# Substitutions in a minibinder for a Clostridium CRISPR type III-associated protein

The target is a CRISPR type III-associated protein domain-containing protein from Clostridium.

Target sequence: MSIEIYKVTIKTETPFNISSGTQDSGFIKDVSIKDANGKPYISGSTIKGKIRENYRMIQGEEKTKELFGDGGYRPSKIIVDNFYLTENEYSSNIRYGNAIDRYRKVTLDKALYSKEVISGTFHGEIEVNYNGDDSMKENLYLAIKMITSIGGSKSTGLGKVNIDIEEVV

Starting binder: SEKERIIKLRSRAGEKFQNLLKKIEEKKKENGKINLSEEEWQEIMRAIYKLMMLIALAERIFND

In silico complex, binder last:
């Protein structure tokens, strides 16, 4: 029975936003998710989804279900924790854009929106019970390293990241 | 080291891809044509994706 814990560091190369779905008064505002202390974080579910997508591309559906589970049928062998700032050093900025205006004259000023974007270095842990499956371990490592973006608006260059992995026994 | 690990992984992915190509050539030689099943196509695509990922990762490490 082999359990491995990876200490993973995510460094932003461009700012990101992981939408909270929250709008603010005054105009449309898309704030990034915050932890209980009001600090930005990267949800484990976001990272797990990125890993699953990369893993599926190189291993296929059946091996992906073996690692990530299959709904209520098969439990996941991987746990991806939320990623938090270990220091309070980060930047939060407002990025403005224009909504598409179907009634150009009437809604233009009200269609202006703002999006909070976050830069920083985030740390989290990934635990996997690969049970001696070296192929699973090898491909999981690659799937994690190949996460190149997080959050929305990837077509605009937002959310580019660089990932460092430190394996821990 | 990470560089050595990535180089080794890329080499093995390349060998797997080459072996798949050999199997295709053998089928052509036996059957006179190439007629891949859905599973065989998917296996080739997965090998290509893995190799592409490792090439991209190696490029980042060499440009570090």
């Amino acid at each position: 029975m082999s359990i491995e814990i990876y200490k993973v560091t995510i460094k932003t190369e461009t700012p990101f936003n992981i939408s909270s779905g929250t709008q603010d008064s005054g105009f449309i505002k898309d704030v990034s998710i915050k932890d209980a202390n009001g600090k930005p974080y990267i949800s484990g579910s976001t990272i797990k989804g990125k890993i699953r997508e990369n893993y599926r591309m190189i291993q296929g559906e059946e091996k992906t279900k073996e690692l990530f589970g299959d709904g209520g049928y098969r439990p996941s062998k991987i746990i991806v924790d939320n990623f938090y700032l270990t220091e309070n050093e980060y930047s939060s900025n407002i990025r403005y854009g224009n909504a598409i205006d179907r009634y150009r004259k009437v809604t233009l000023d009200k269609a202006l929106y703002s999006k909070e974007v976050i830069s920083g270095t985030f740390h989290g842990e990934i635990e996997v019970n690969y049970n001696g499956d070296d192929s699973m371990k090898e491909n999981l490592y690659l799937a994690i390293k190949m996460i190149t973006s997080i959050g929305g608006s990837k077509s605009t260059g937002l959310g580019k990241v660089n990932i460092d992995i430190e394996e821990v026994v | 080291s990470e560089k050595e690990r990535i180089i080794k992984l890329r080499s093995r992915a390349g060998e797997k891809f080459q072996n798949l190509l050999k199997k295709i050539e053998e089928k052509k030689k036996e059957n006179g044509k190439i007629n891949l099943s859905e599973e065989e196509w998917q296996e080739i695509m997965r090998a290509i994706y893995k190799l592409m990922m490792l090439i991209a990762l190696a490029e980042r490490i060499f440009n570090d």

All structures and binding changes described here are computed predictions, not measurements.

## Step 1: R12L + K50I

Binder Arg12, in helix 1, forms a salt bridge with target Glu138. Lys50, in helix 2, also pairs with Glu138, hydrogen-bonds to target Asn139 and lies against Ile58 and Leu142. The variant scores far below the starting design, which remains the parent. No reliable complex emerges, perhaps because hydrophobic replacements leave the acidic Glu138 without either partner.

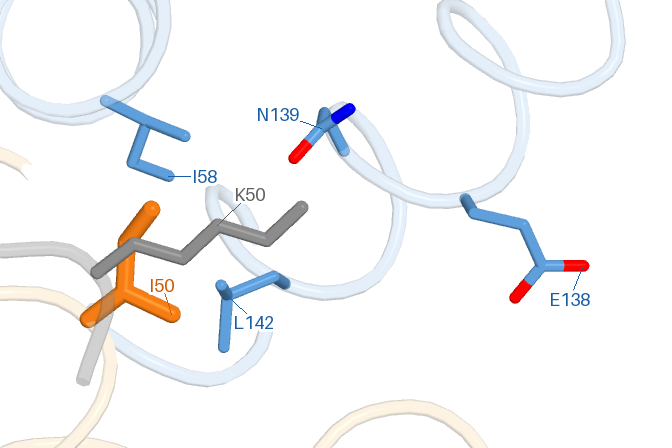
K50I near target Ile58, Glu138, Asn139 and Leu142, with the old side chain gray, the new one orange and target residues blue. Here and below, any dashes link polar atoms that lie close in one sampled model; only those that persist from model to model count as bonds in the text.

## Step 2: E2T + R46A + K50Y

Binder Glu2, in helix 1, hydrogen-bonds to target Tyr141 and pairs with Lys145. Arg46, in helix 2, rests on target Ile58 and Gln59, while Lys50 bridges to Glu138. Together the substitutions are predicted to be strongly deleterious. The binder's placement becomes uncertain, plausibly because neither threonine nor tyrosine can sustain a salt bridge.

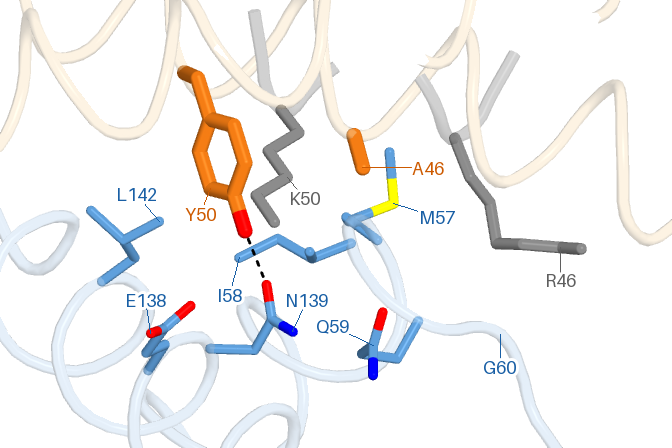
K50Y and R46A, with target Ile58, Gln59 and Glu138.

## Step 3: L54Y + R60K

In binder helix 2, Leu54 touches target Leu142, and Arg60 sits near the like-charged target Lys145. The variant badly underperforms in silico and has no dependable binding geometry. Lysine preserves the charge, so crowding by tyrosine is the likelier cause, though neither substitution is tested alone.

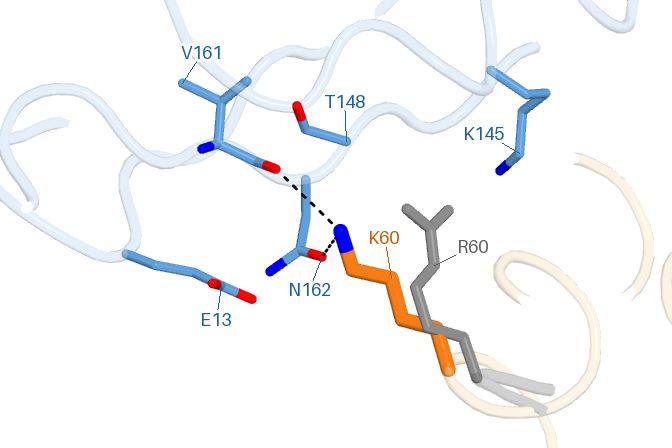
R60K near target Lys145, Thr148 and Asn162.

## Step 4: L9M + I48V

Binder Leu9, in helix 1, contacts target Glu138 and Tyr141, whereas Ile48, in helix 2, has no persistent partner on the target. The pair is predicted to strengthen binding, and this variant becomes the parent. Met9 keeps those contacts and also reaches Leu142, while Val48 stays out of the interface. The longer, flexible methionine may fit this surface better, but a contribution from valine cannot be excluded.

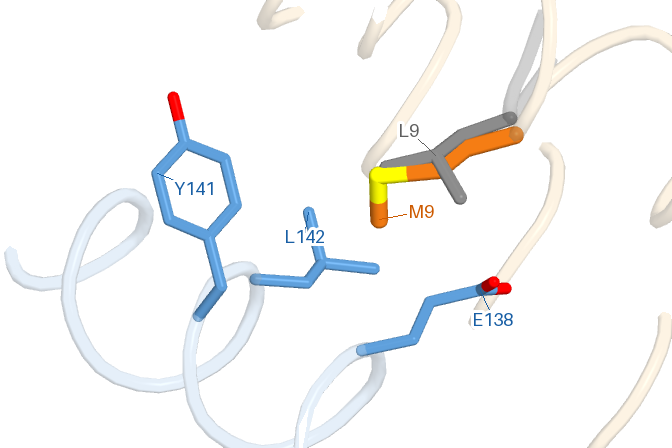
L9M beside target Glu138, Tyr141 and Leu142.

## Step 5: R46P + L57Q

Binder Arg46 lies against target Ile58 and Gln59, and Leu57, further along helix 2, against target Lys145 and Met146. The result scores far below the parent, with no trustworthy complex. Proline lacks the backbone NH that a helix needs, and glutamine brings a polar group to a hydrophobic contact. Either could be responsible.

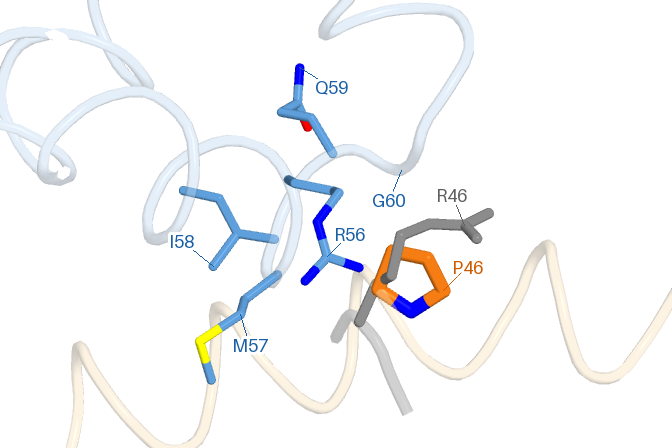
R46P overlaid on the parent's pose, near target Met57, Ile58 and Gln59.

## Step 6: E2P + R5D

Binder Glu2 engages target Tyr141 and Lys145. One turn along helix 1, Arg5 leans on the same tyrosine and forms a salt bridge with Glu167 on a target strand. Replacing both is predicted to weaken binding. Neither new residue holds a stable contact, so this end of the helix probably loses its anchorage.

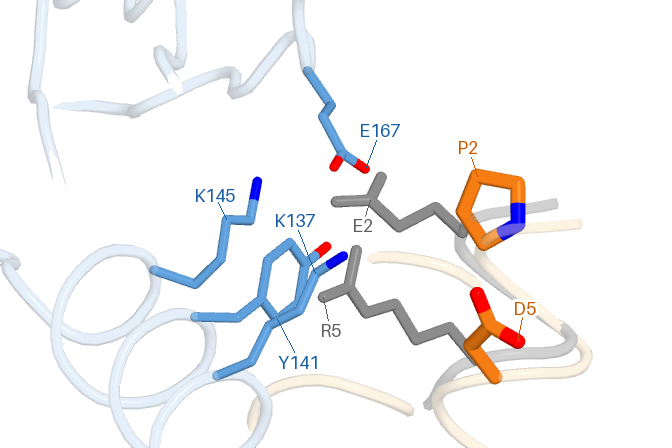
R5D and E2P, with target Tyr141, Lys145 and Glu167.

## Step 7: K50H + M53R + L57R

Binder Met53 occupies the middle of the helix 2 face, touching target Asn54, Met57, Ile58, Leu142 and Met146. It is flanked by Lys50, which pairs with target Glu138, and Leu57, which meets Lys145 and Met146. The combination is predicted to be severely deleterious, and no convincing pose remains. Burying arginines in a largely nonpolar patch is likely to be costly, and histidine is a short, mostly neutral substitute for lysine.

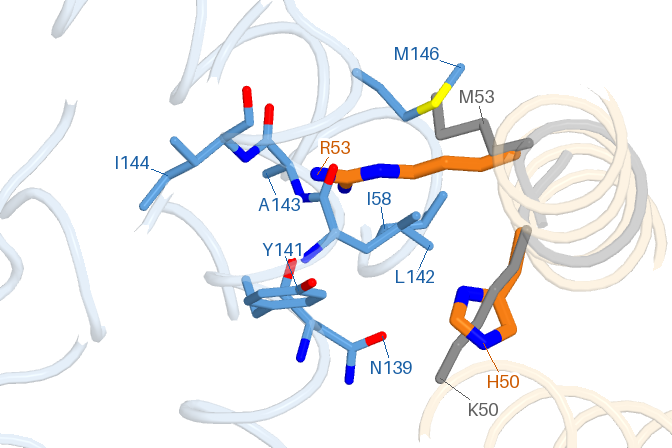
M53R and K50H superimposed on the parent's pose, near target Ile58, Asn139, Leu142 and Met146.

## Step 8: R5K + Y49M + L54H

Binder Arg5 contacts target Tyr141 and Glu167. In helix 2, Tyr49 covers target Met57 and Leu54 touches Leu142. This variant falls far below the parent in silico. The nonpolar contacts at these positions persist, but Lys5 misses Glu167, and the unchanged Lys50 loses both Glu138 and Leu142. Histidine, one turn away, may be disturbing Lys50.

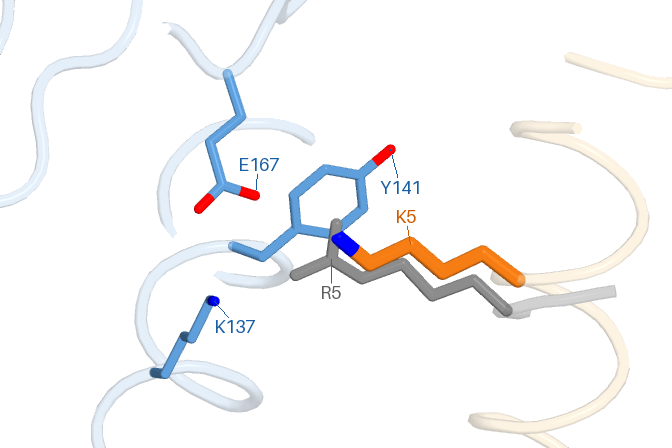
R5K near target Lys137, Tyr141 and Glu167.

## Step 9: G14I + E15K + R46S

Binder Gly14 and Glu15, in helix 1, make no lasting target contact, while Arg46 touches target Ile58 and Gln59. The variant underperforms the parent in silico. Ile14 and Lys15 remain unengaged, and Ser46 keeps only Ile58. The small serine may give up contact area with nothing in return, although effects within the binder are also possible.

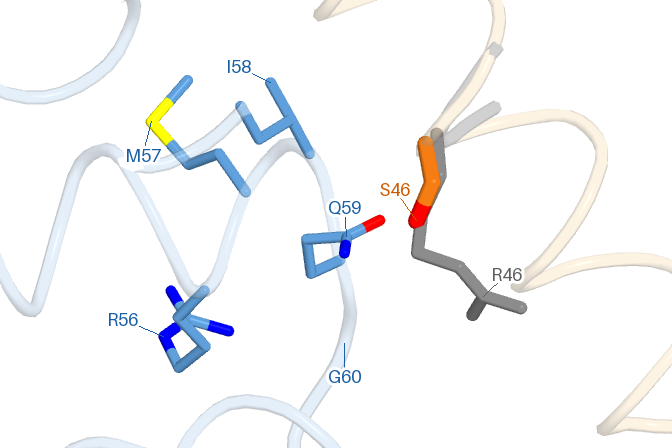
R46S beside target Met57, Ile58 and Gln59.

## Step 10: R12K + K16D

Binder Arg12 pairs with target Glu138, and Lys16, a turn further along helix 1, has no regular target partner. The substitutions are predicted to be neutral, and the parent is retained. Neither new residue engages the target consistently, which suggests that the salt bridge from position 12 is dispensable here.

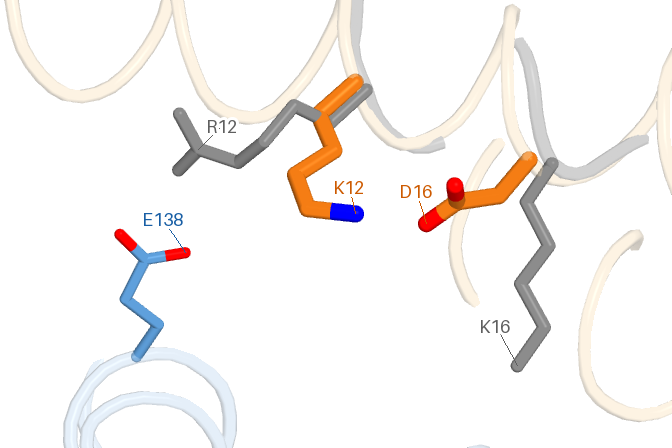
R12K and K16D, with target Glu138.

## Step 11: R5Y + R60W

Binder Arg5 touches target Tyr141 and pairs with Glu167. In the current parent, Arg60 hydrogen-bonds to the backbone of target Lys145. The aromatic replacements are predicted to weaken binding. Tyr5 still meets Tyr141 and Trp60 finds Met146, but this packing apparently fails to repay the lost salt bridge and hydrogen bond.

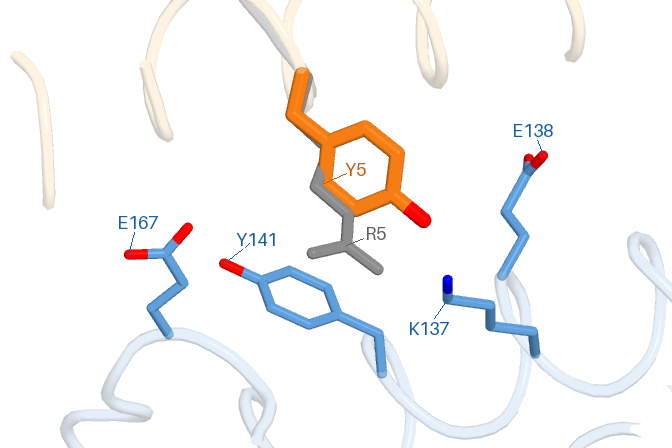
R5Y near target Tyr141 and Glu167.

## Step 12: E2G + L54I + R60Y

Binder Glu2 holds target Tyr141 and Lys145, Leu54 contacts Leu142, and Arg60 bonds to the Lys145 backbone. A large drop in predicted binding follows, and the pose is left unresolved. Both polar links to Lys145 are at risk, and the β-branched isoleucine may fit differently from leucine.

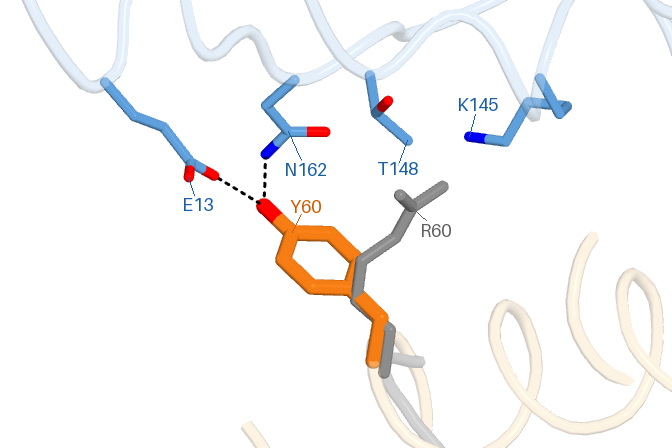
R60Y near target Lys145, Thr148 and Asn162.

## Step 13: R12K + R46S

Binder Arg12 bridges to target Glu138, and Arg46 rests on Ile58 and Gln59. The variant scores below the parent. This time Lys12 preserves the salt bridge, while Ser46 again touches only Ile58. Taken with steps 9 and 10, this points to serine as the probable liability.

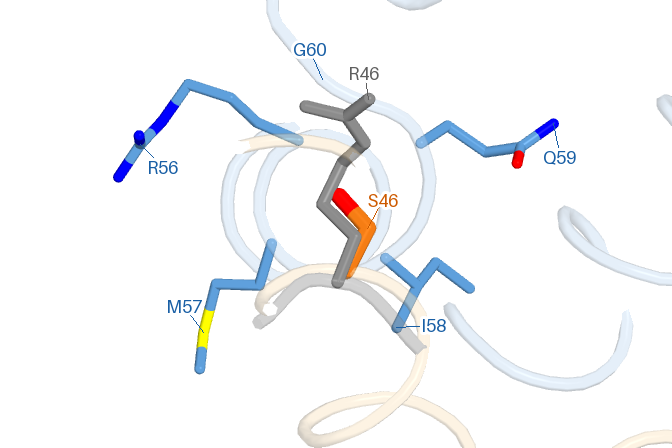
R46S, with target residues Arg56 to Gly60.

## Step 14: E2R + R5Q

Binder Glu2 and Arg5 both contact target Tyr141 and pair with Lys145 and Glu167, respectively. Changing them is predicted to be deleterious. Arg2 lies against Tyr141, but Gln5 disengages, both salt bridges vanish, and binder Met9 slips off the tyrosine. The original charges may help position helix 1.

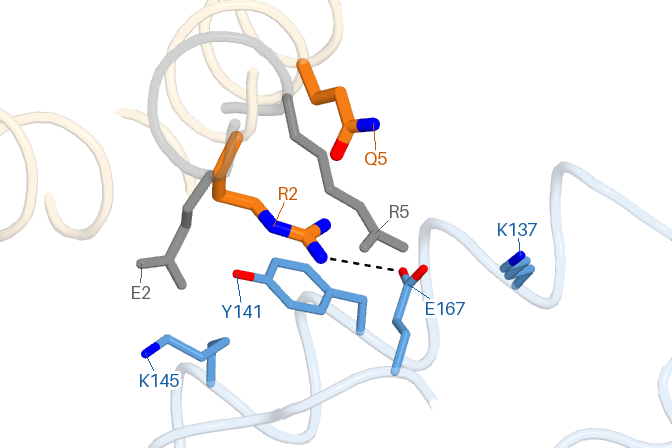
E2R and R5Q near target Tyr141, Lys145 and Glu167.

## Step 15: E2M + M9E + R12P

Along binder helix 1, Glu2 engages target Tyr141 and Lys145, Met9 contacts Glu138, Tyr141 and Leu142, and Arg12 pairs with Glu138. The variant scores far below the parent and cannot be placed reliably. Glu9 would bring a negative charge toward Glu138, and a mid-helix proline could distort the whole contact face.

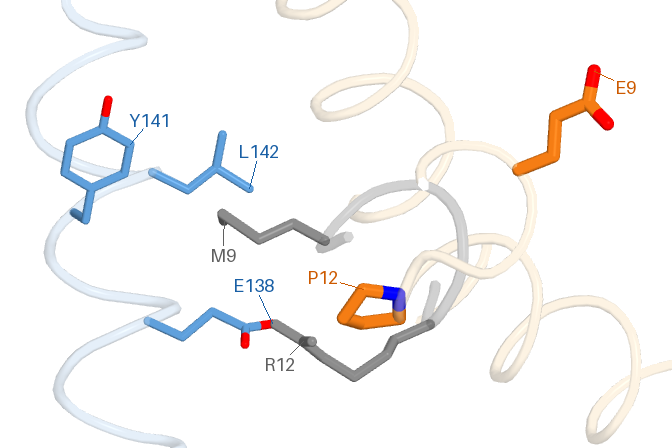
M9E and R12P laid over the parent's pose, with target Glu138, Tyr141 and Leu142.

## Step 16: R5E + K50A

Binder Arg5 and Lys50 pair with target Glu167 and Glu138, respectively, and both also pack against the target. Predicted binding weakens. Glu5 makes no consistent contact, and Ala50 retains only Ile58. Long basic residues probably suit these sites because their stems cover nonpolar surface while their tips reach the acids.

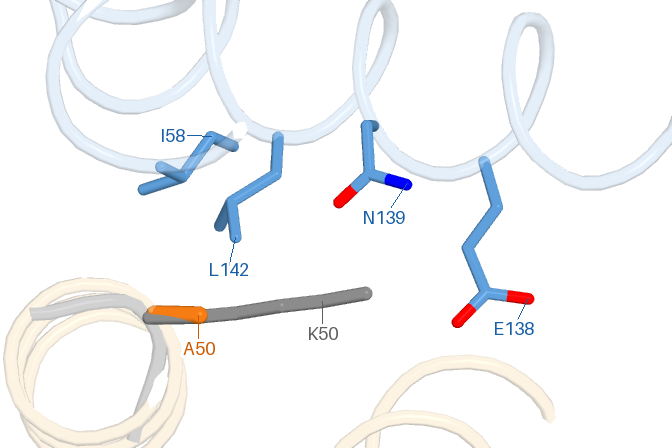
K50A beside target Ile58, Glu138, Asn139 and Leu142.

## Step 17: R5K + R12E + L57I

Binder Arg5 contacts target Tyr141 and Glu167, Arg12 pairs with Glu138, and Leu57 touches Lys145 and Met146. The set is predicted to be strongly deleterious. Ile57 keeps its contacts and Lys5 reaches Glu167, but both Lys5 and binder Met9 lose Tyr141. Glu12 now sits near Glu138, and this repulsion may cost more than simply losing a salt bridge.

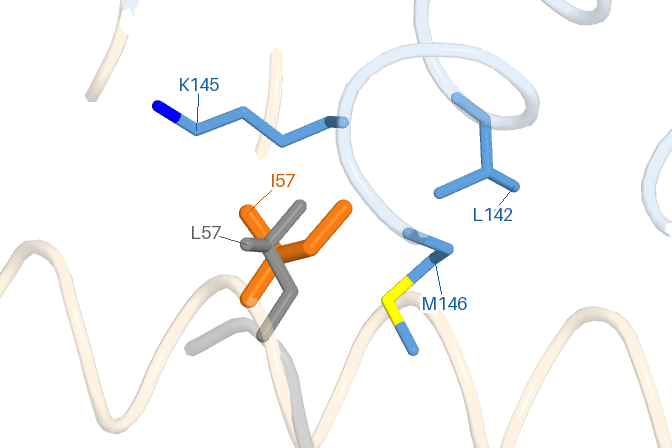
L57I near target Leu142, Lys145 and Met146.

## Step 18: M9N + K50Y + M53L

Binder Met9, Lys50 and Met53 all touch target Leu142. Met9 also covers Tyr141, Lys50 bonds to Glu138 and Asn139, and Met53 spans the patch from Met57 to Met146. In silico, the variant greatly underperforms the parent and yields no credible complex. Altering the central packing and the Lys50 charge together probably removes too much, though the separate effects are unknown.

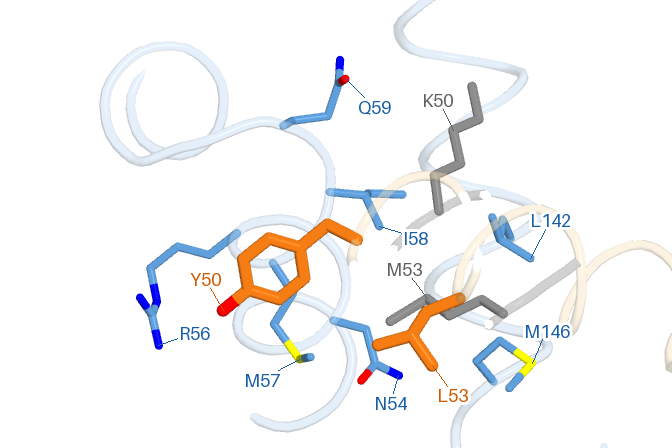
M53L and K50Y overlaid on the parent's pose, near target Met57, Ile58, Leu142 and Met146.

## Step 19: K16D + R46N + I55A

Binder Arg46 rests on target Ile58 and Gln59, while Lys16 in helix 1 and Ile55 in helix 2 have no persistent target contacts. The combination is predicted to be beneficial and is carried forward. Asp16 and Ala55 remain outside the interface. Asn46 keeps Ile58 and gains a hydrogen bond to the backbone of target Met57, which serine does not make. That bond is a plausible source of the gain, although no variant isolates it.

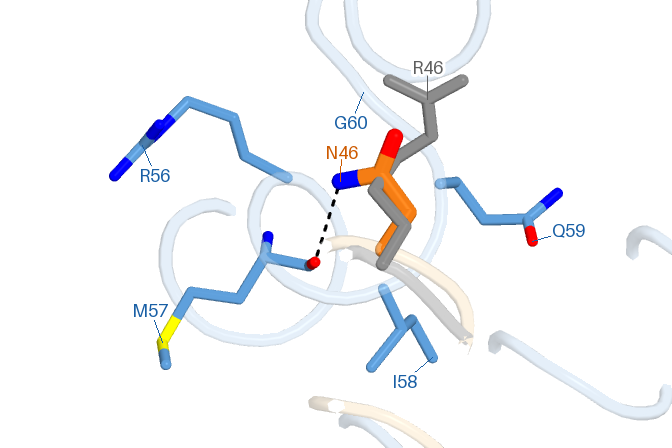
R46N beside target Met57, Ile58 and Gln59.

## The final design

The best design is that of step 19, which carries L9M + K16D + R46N + I48V + I55A. It scores far above the starting binder, and its interface is predicted with confidence.

Final binder: SEKERIIKMRSRAGEDFQNLLKKIEEKKKENGKINLSEEEWQEIMNAVYKLMMLAALAERIFND

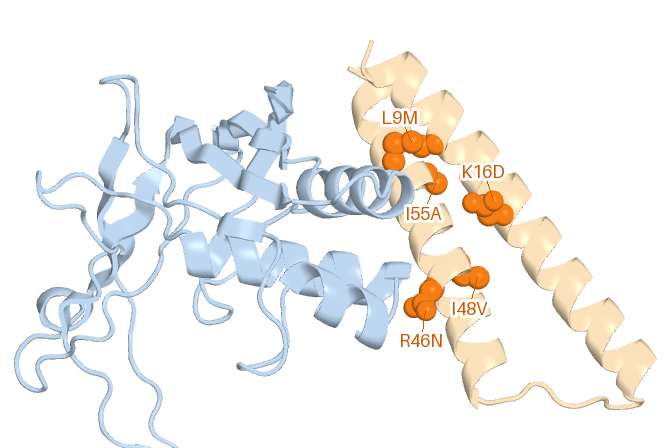
The final complex, with the target pale blue, the binder pale orange and side chains that differ from the start as orange spheres.

## What the target asks of a binder

The predictions favor a hydrophobic center on binder helix 2. Met53 lies among target Met57, Ile58, Leu142 and Met146, supported by Tyr49, Leu54 and Leu57. On helix 1, the favored Met9 covers target Glu138 and Tyr141, although its extra contact with Leu142 does not persist in the final model.

Around this center, the predictions favor matched polar groups. Binder Lys50 serves target Glu138 and Asn139, while Glu2 and Arg5 flank Tyr141 and pair with Lys145 and Glu167. At either end of the helix 2 face, Asn46 and Arg60 hydrogen-bond to the target backbone. The Arg12 salt bridge appears less important.

The models disfavor variants with polar or charged residues in the center, prolines in the helices, acids facing target Glu138 or Glu167, or serine at binder position 46. Every variant that replaces binder Glu2, Arg5, Lys50, Leu54, Leu57 or Arg60 also scores below its parent. Because all substitutions are tested in combination, these preferences for individual positions remain inferences.